Biochemist: The target is a nuclear transport factor 2 family protein from Alphaproteobacteria.

Target sequence: MSNTDPLPALTTLLRNSLGDLLDPADSFPEMCAEDVVFEAPYAPAGSNFLKGRTAVADYLPVVREHYDIQELVETALYRTTDPEVVILEFETRNSTGRKTGLPYDQRYINVIRVRNGKIVDYRDYWNPVVALSAVGGTDGMPDAVKGRTA

Starting minibinder: SGKEDRDRLRKWNPGMTDPQLDAQIDANTAVLAYAKARRKHEDAGGKDPKTKAEVDAAEAKARTALEAWVKVNPEFSDLSFKELVFLFLLSFQ

Predicted structure:
Amino acid sequence: MSNTDPLPALTTLLRNSLGDLLDPADSFPEMCAEDVVFEAPYAPAGSNFLKGRTAVADYLPVVREHYDIQELVETALYRTTDPEVVILEFETRNSTGRKTGLPYDQRYINVIRVRNGKIVDYRDYWNPVVALSAVGGTDGMPDAVKGRTA
Amino acid sequence: SGKEDRDRLRKWNPGMTDPQLDAQIDANTAVLAYAKARRKHEDAGGKDPKTKAEVDAAEAKARTALEAWVKVNPEFSDLSFKELVFLFLLSFQ
Repeated sequence: MSNTDPLPALTTLLRNSLGDLLDPADSFPEMCAEDVVFEAPYAPAGSNFLKGRTAVADYLPVVREHYDIQELVETALYRTTDPEVVILEFETRNSTGRKTGLPYDQRYINVIRVRNGKIVDYRDYWNPVVALSAVGGTDGMPDAVKGRTA
Repeated sequence: SGKEDRDRLRKWNPGMTDPQLDAQIDANTAVLAYAKARRKHEDAGGKDPKTKAEVDAAEAKARTALEAWVKVNPEFSDLSFKELVFLFLLSFQ
């Protein structure tokens, strides 16, 4: 087991769910092509993206710093008419905000393009209210982020 | 390219102006670099002057980028630097 993998639950999930689509890999960045694009359309500061395996690798420790993700469990896998593209639904189990101990009960939909054994595009949909709640809620955030100004 | 990056974000944010898109990209880049510099400094024991200088430089760039971002997103003007860094660091799950 690699002790340098910041998010082993994701590594395990993707190995199991994507199977032979992926070359063997010990971490999510290793599953990615050098020029991968990772998108987060519902990020709380507005949609964002990372370009490149290095940027993905640099970001994973940030996720570990804030969340203790113990398990990720596939809830659905959809094969599309494009053989490179799959849609994966999954959710956390037994996971918490790392500093708070509050539950992190997140559900994800990921749209994943795999080419030649590597992930080339990864679009990650998740609920930002759930993510913020697990790390201390929204009480200190501006009303626009909380959705209360109306 | 700059245009390619803006087009990528505009797909999910059709109402954002080019200045808002550019500020978003710049803030994400600067905040991630700041988080990386802080981690390197902590891994070095938190007392290495070289890594401290890297943290200070990355912090200055992040402050500049976040100030520019707030100018074009004024609804976030009440957040402190620390709160803005935190908000941006939760961009990917």

Structural biologist: Every structure and binding outcome here is a computed prediction, not a measurement.

Biochemist: Binder G2, in helix 1, has no steady target contact. Does G2W weaken or strengthen the grip?

Structural biologist: It is predicted to weaken it. Tryptophan finds no steady partner either, so the contacts don't explain the loss. The starting design remains the baseline.

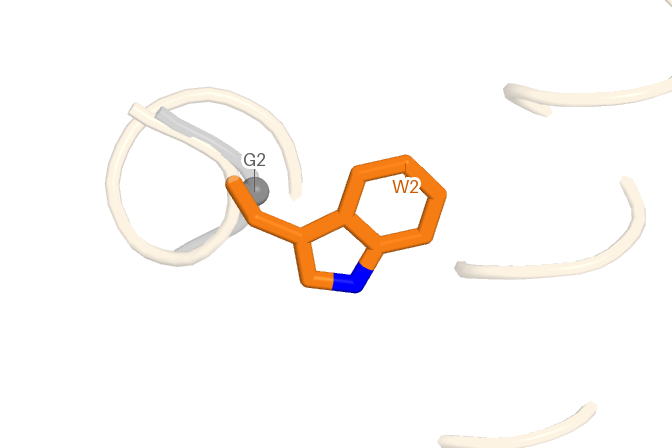
G2W, with the old side chain gray and the new one orange; target residues, blue in close-ups, are too distant to appear. Dashes in these pictures mark polar contacts in a single prediction; the text follows the consensus of the predictions, so the two can differ.

Biochemist: Binder W12, in helix 1, rests against target P41, S47, R123 and Y125. Terminal Q93 touches target Y67, W126 and A131 and hydrogen-bonds to Y104. With W12R+Q93F, would binding get stronger?

Structural biologist: Yes, in the prediction, and this becomes the baseline. R12 forms salt bridges with target E39 and D121, despite nearby R123. F93 nestles among target L7, V63, I69 and Y108. Both charge pairing and hydrophobic burial may help, but neither is isolated.

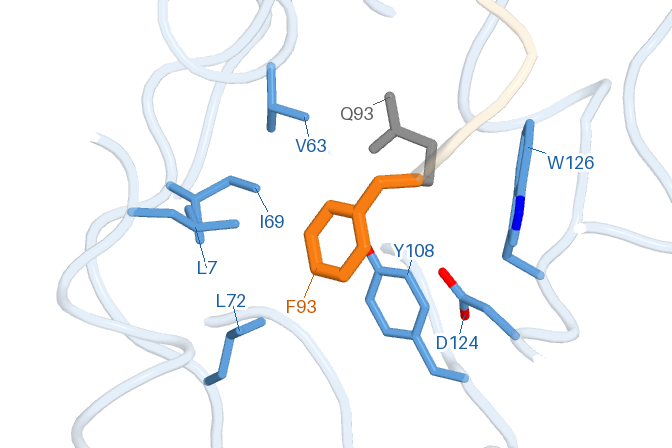
Q93F, with target L7, V63, I69 and Y108.

Biochemist: Binder L32, in helix 2, lies against target A55, D58 and Y59. How do you rate L32R?

Structural biologist: Very harmful to predicted binding, so leucine stays. Arginine trades those contacts for target L50 and makes no salt bridge with D58. The spot probably suits a compact hydrophobic group.

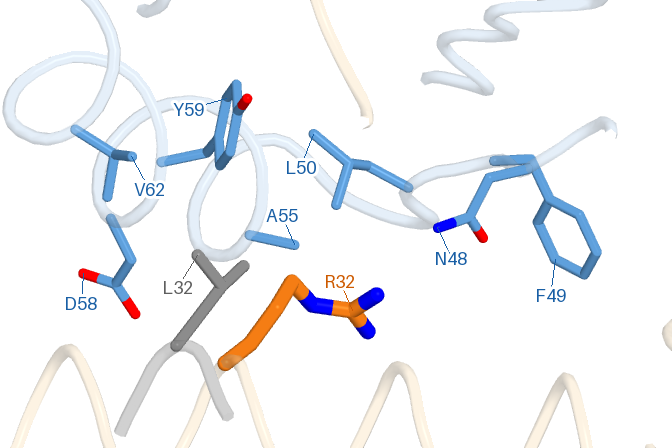
L32R, with target L50, A55, D58 and Y59.

Biochemist: Binder D5, in helix 1, touches target K51, and loop residue N13 hydrogen-bonds to target S47. Does D5A+N13E make the binder stick better?

Structural biologist: No, modelled binding stays roughly level, and neither change is kept. A5 touches target D35 and K51. E13 keeps the hydrogen bond but brings negative charge near target E39, possibly offsetting any gain.

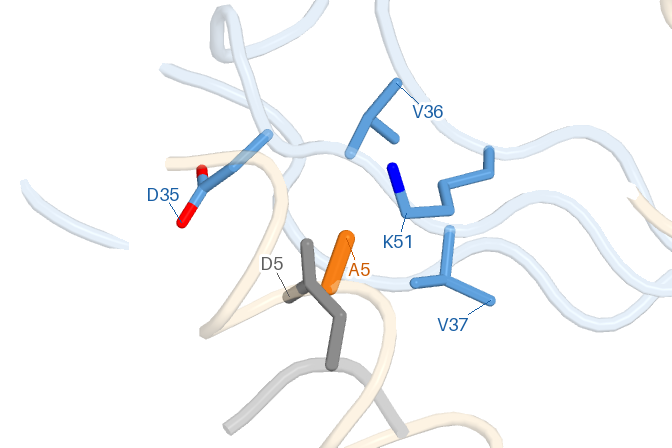
D5A, with target D35, V37 and K51.

Biochemist: Binder Q24, in helix 2, contacts target N48 and F49, hydrogen-bonding to N48 and the S47 backbone. Does Q24N strengthen binding?

Structural biologist: Yes, it is expected to, and it joins the baseline. Asparagine keeps the bond to target N48 and switches its backbone partner to F49. The shorter amide may fit this strand better.

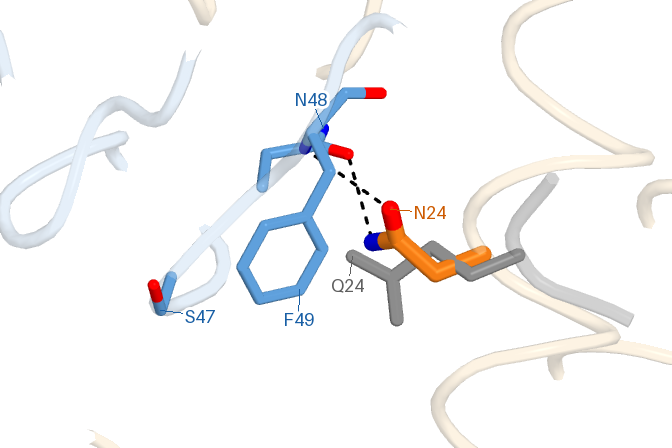
Q24N, with target S47, N48 and F49.

Biochemist: Binder L9, in helix 1, touches target V37 and F49, while binder K47 sits in a loop without steady target contact. Is binding lost with L9F+K47T?

Structural biologist: Yes, predicted binding declines, so both are dropped. F9 retains only target F49, and binder N24 loses its backbone hydrogen bond to that residue. The larger ring may disturb the fit along the strand.

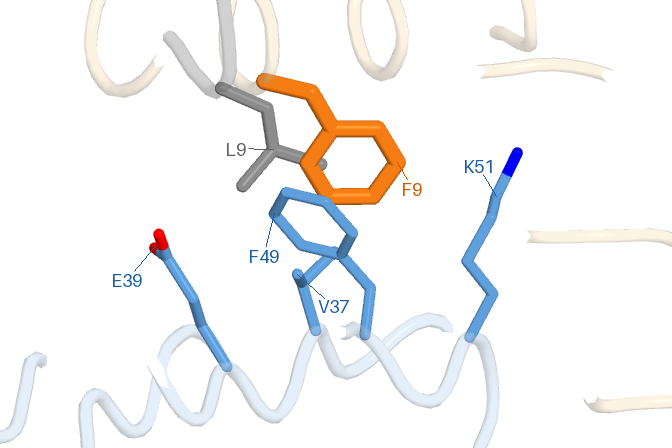
L9F, with target V37 and F49.

Biochemist: Binder loop residue L79 touches target P142, and L89 in helix 4 touches target V62. In the tail, F92 contacts target F38, A40, N48, F49, L50 and Y59, and F93 contacts target L7, L10, F38, V63 and Y108. Does L79E+L89V+F92I+F93D loosen or tighten the grip?

Structural biologist: The predicted grip is far weaker, and the baseline stands. This mutant cannot be placed reliably on the target, so its contacts are unknown. Putting aspartate in a hydrophobic pocket is a plausible cause, though any of the changes could contribute.

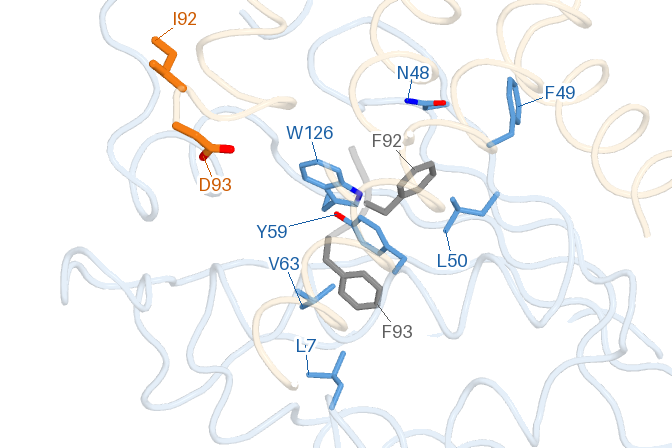
F92I+F93D laid onto the baseline's pose, with target L7, F49, Y59 and V63.

Biochemist: Binder G2 now just grazes target K51. If this baseline carried G2W, would binding get stronger?

Structural biologist: Yes, computed binding improves, and W2 is kept. Its ring lies against target K51, probably using the lysine's hydrocarbon stretch. The intervening changes may bring within reach a partner that it lacks in the starting design.

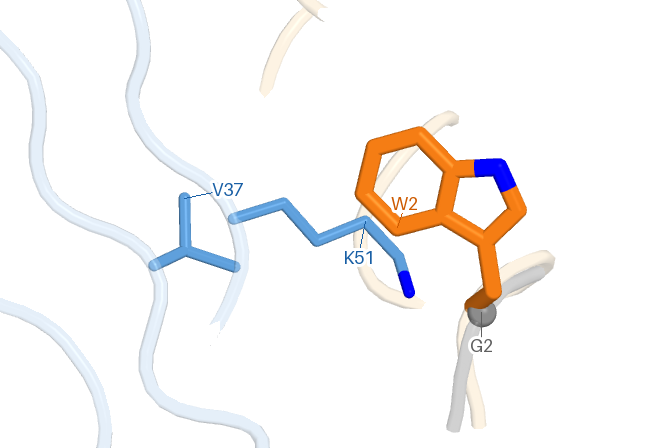
G2W, with target V37 and K51.

Biochemist: Binder R12 pairs with target E39 and D121, loop residue M16 touches target F49, L87 in helix 4 touches target P44 and A45, and F92 fills its pocket. How do you rate R12Q+M16I+L87V+F92I?

Structural biologist: Neutral, most likely, by the prediction, so the baseline holds. Q12 swaps salt bridges for a hydrogen bond to target R123, and I16 still meets target F49. V87 only brushes target A45, while I92 retains target F38 and Y59. A smaller hydrophobic residue at 92 seems tolerable in this company.

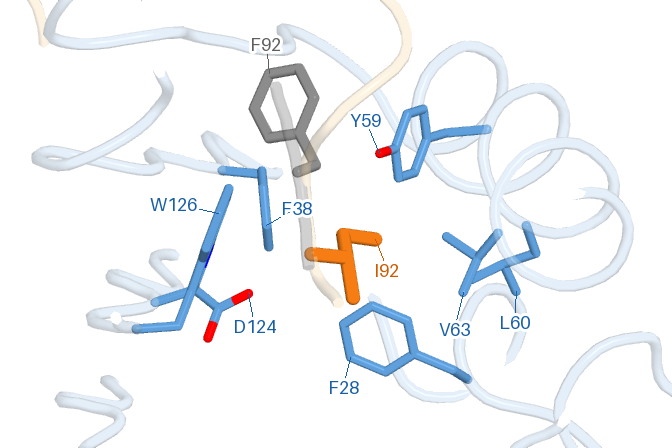
F92I, with target F38, Y59 and W126.

Biochemist: Binder T29, in helix 2, has no lasting target contact. Does T29S make it stick better?

Structural biologist: No, expected binding stays about where it is. Serine makes no steady contact either, which probably explains the indifference. Threonine stays.

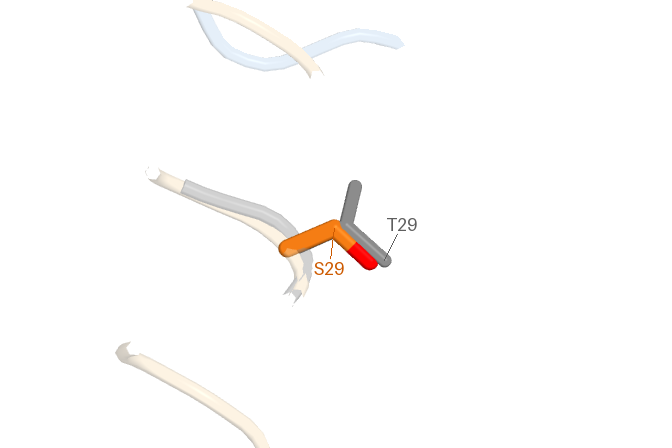
T29S, with no target residue near enough to draw.

Biochemist: Binder W2 leans on target K51, and F92 sits among target F38, Y59 and their neighbours. Does W2Y+F92N strengthen binding?

Structural biologist: No, predicted binding gets far weaker, and neither is kept. Y2 has no steady partner, N92 rests only against target L50 and Y59, and the binder shifts. A small polar amide probably fills that pocket poorly, though losing tryptophan may also matter.

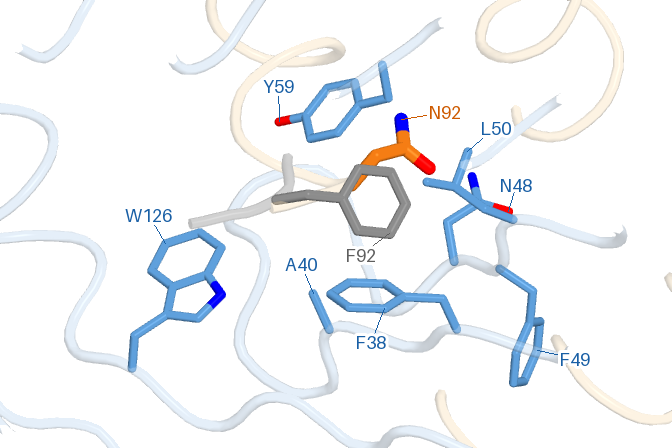
F92N, with target F38, A40, L50 and Y59.

Biochemist: Binder D5 touches target V37. In helix 2, I25 touches target F49, L50 and K51, and R39 meets target P61 and pairs with E65. In helix 4, L90 contacts target H66 and V135. Is binding lost with D5L+I25D+R39N+L90Y?

Structural biologist: Yes, modelled binding falls sharply, so the baseline stays. L5 adds target K51, D25 forms a salt bridge with it, and Y90 adds target L132, but N39 loses both partners. That loss, a charge beside target F49, or crowding at binder position 90 could outweigh the additions.

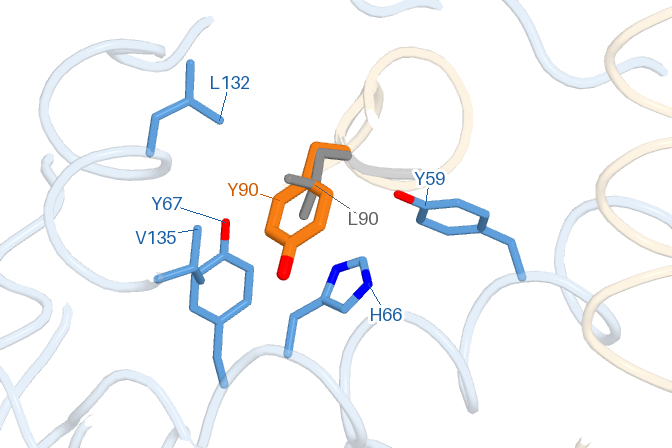
L90Y, with target H66, L132 and V135.

Biochemist: Binder R8, in helix 1, forms a salt bridge with target D121. Does R8V weaken or strengthen the grip?

Structural biologist: Neither, the predicted grip is essentially unchanged, and R8 stays. Valine makes no steady contact. The bridge seems dispensable, perhaps because binder R12 also pairs with target D121.

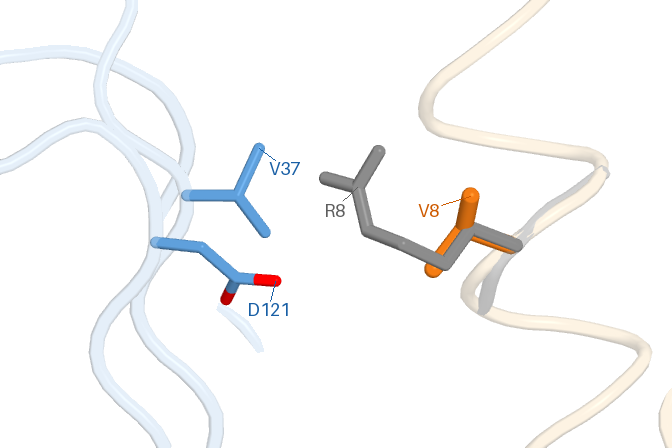
R8V, with target V37 and D121.

Biochemist: Binder L21, in helix 2, touches target F49, and E59, in helix 3, has no steady partner. Binder L87 meets target P44 and A45, and L90 meets target H66 and V135. With L21I+E59K+L87Q+L90I, would binding get stronger?

Structural biologist: Yes, it is predicted to, and all are carried forward. I21 keeps target F49, K59 remains unengaged, and Q87 keeps target A45. I90 only skims its surroundings, including target H66 and L132. These contacts don't explain the gain.

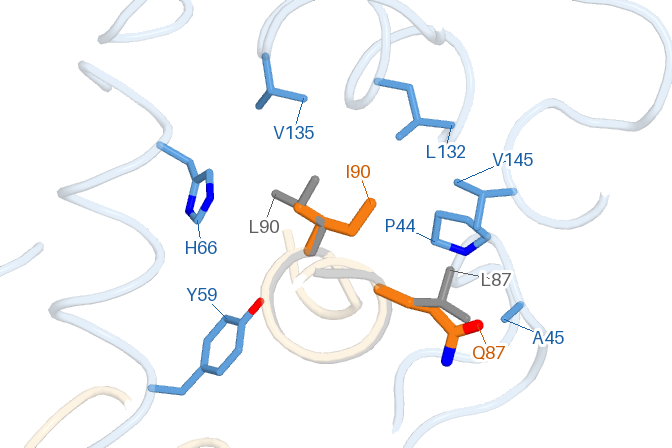
L87Q+L90I, with target P44, A45, H66 and L132.

Biochemist: Binder D5 still touches target V37, and I90 has only those glancing contacts. How do you rate D5L+I90W?

Structural biologist: Harmful to predicted binding, so neither is adopted. L5 adds target D121, and W90 presses against target H66, L132, V135 and M141. Bulk at 90 may be unwelcome, but both aromatic mutants there also carry D5L, which could be responsible.

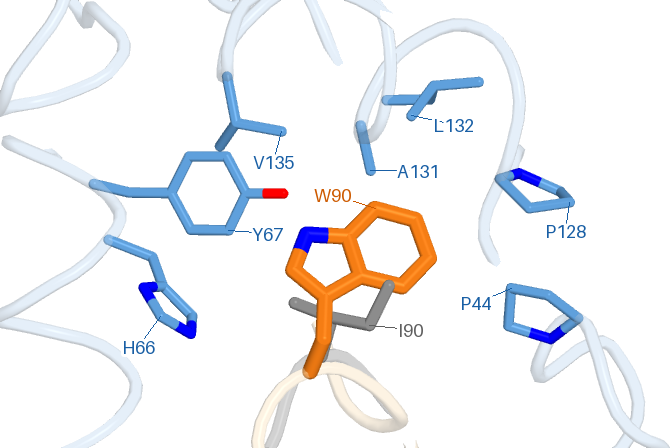
I90W, with target H66, L132 and V135.

Biochemist: Which design comes out best?

Structural biologist: The one carrying G2W+W12R+L21I+Q24N+E59K+L87Q+L90I+Q93F. It has a confidently modelled interface and is predicted to bind far better than the start.

Final sequence: SWKEDRDRLRKRNPGMTDPQIDANIDANTAVLAYAKARRKHEDAGGKDPKTKAEVDAAKAKARTALEAWVKVNPEFSDLSFKELVFQFLISFF

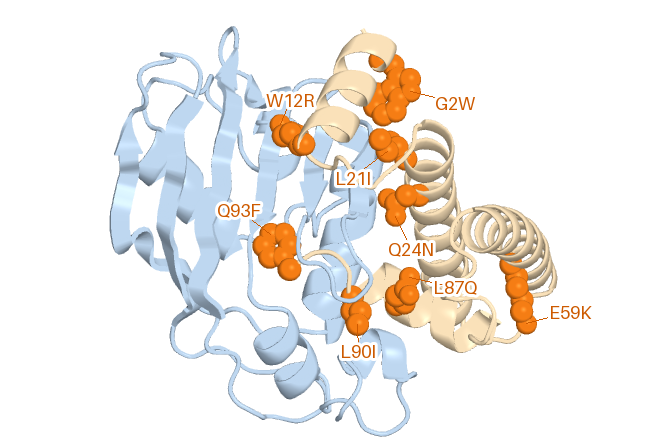
The final complex, with the target pale blue, the binder pale orange and side chains that differ from the start as orange spheres.

Biochemist: What does this target want from a binder?

Structural biologist: The predictions favor a hydrophobic tail, with binder F92 against target F38 and Y59, and binder F93 against target L7 and V63. They also favor aliphatic side chains at binder positions 9, 16, 21 and 25 around target F49, a short amide at 24 to bond with that strand, and leucine at 32 against target Y59. Tryptophan at 2 helps where it can reach target K51.

Around this core, the favored design pairs binder R12 with target E39 and D121, binder K36 with target D58, and binder R39 with target E65, though none of these bridges is tested alone.

The predictions argue most directly against arginine at 32. Less certainly, because other changes accompany them, they disfavor small polar or charged residues at 92 and 93, and aromatic rings at 9 and 90.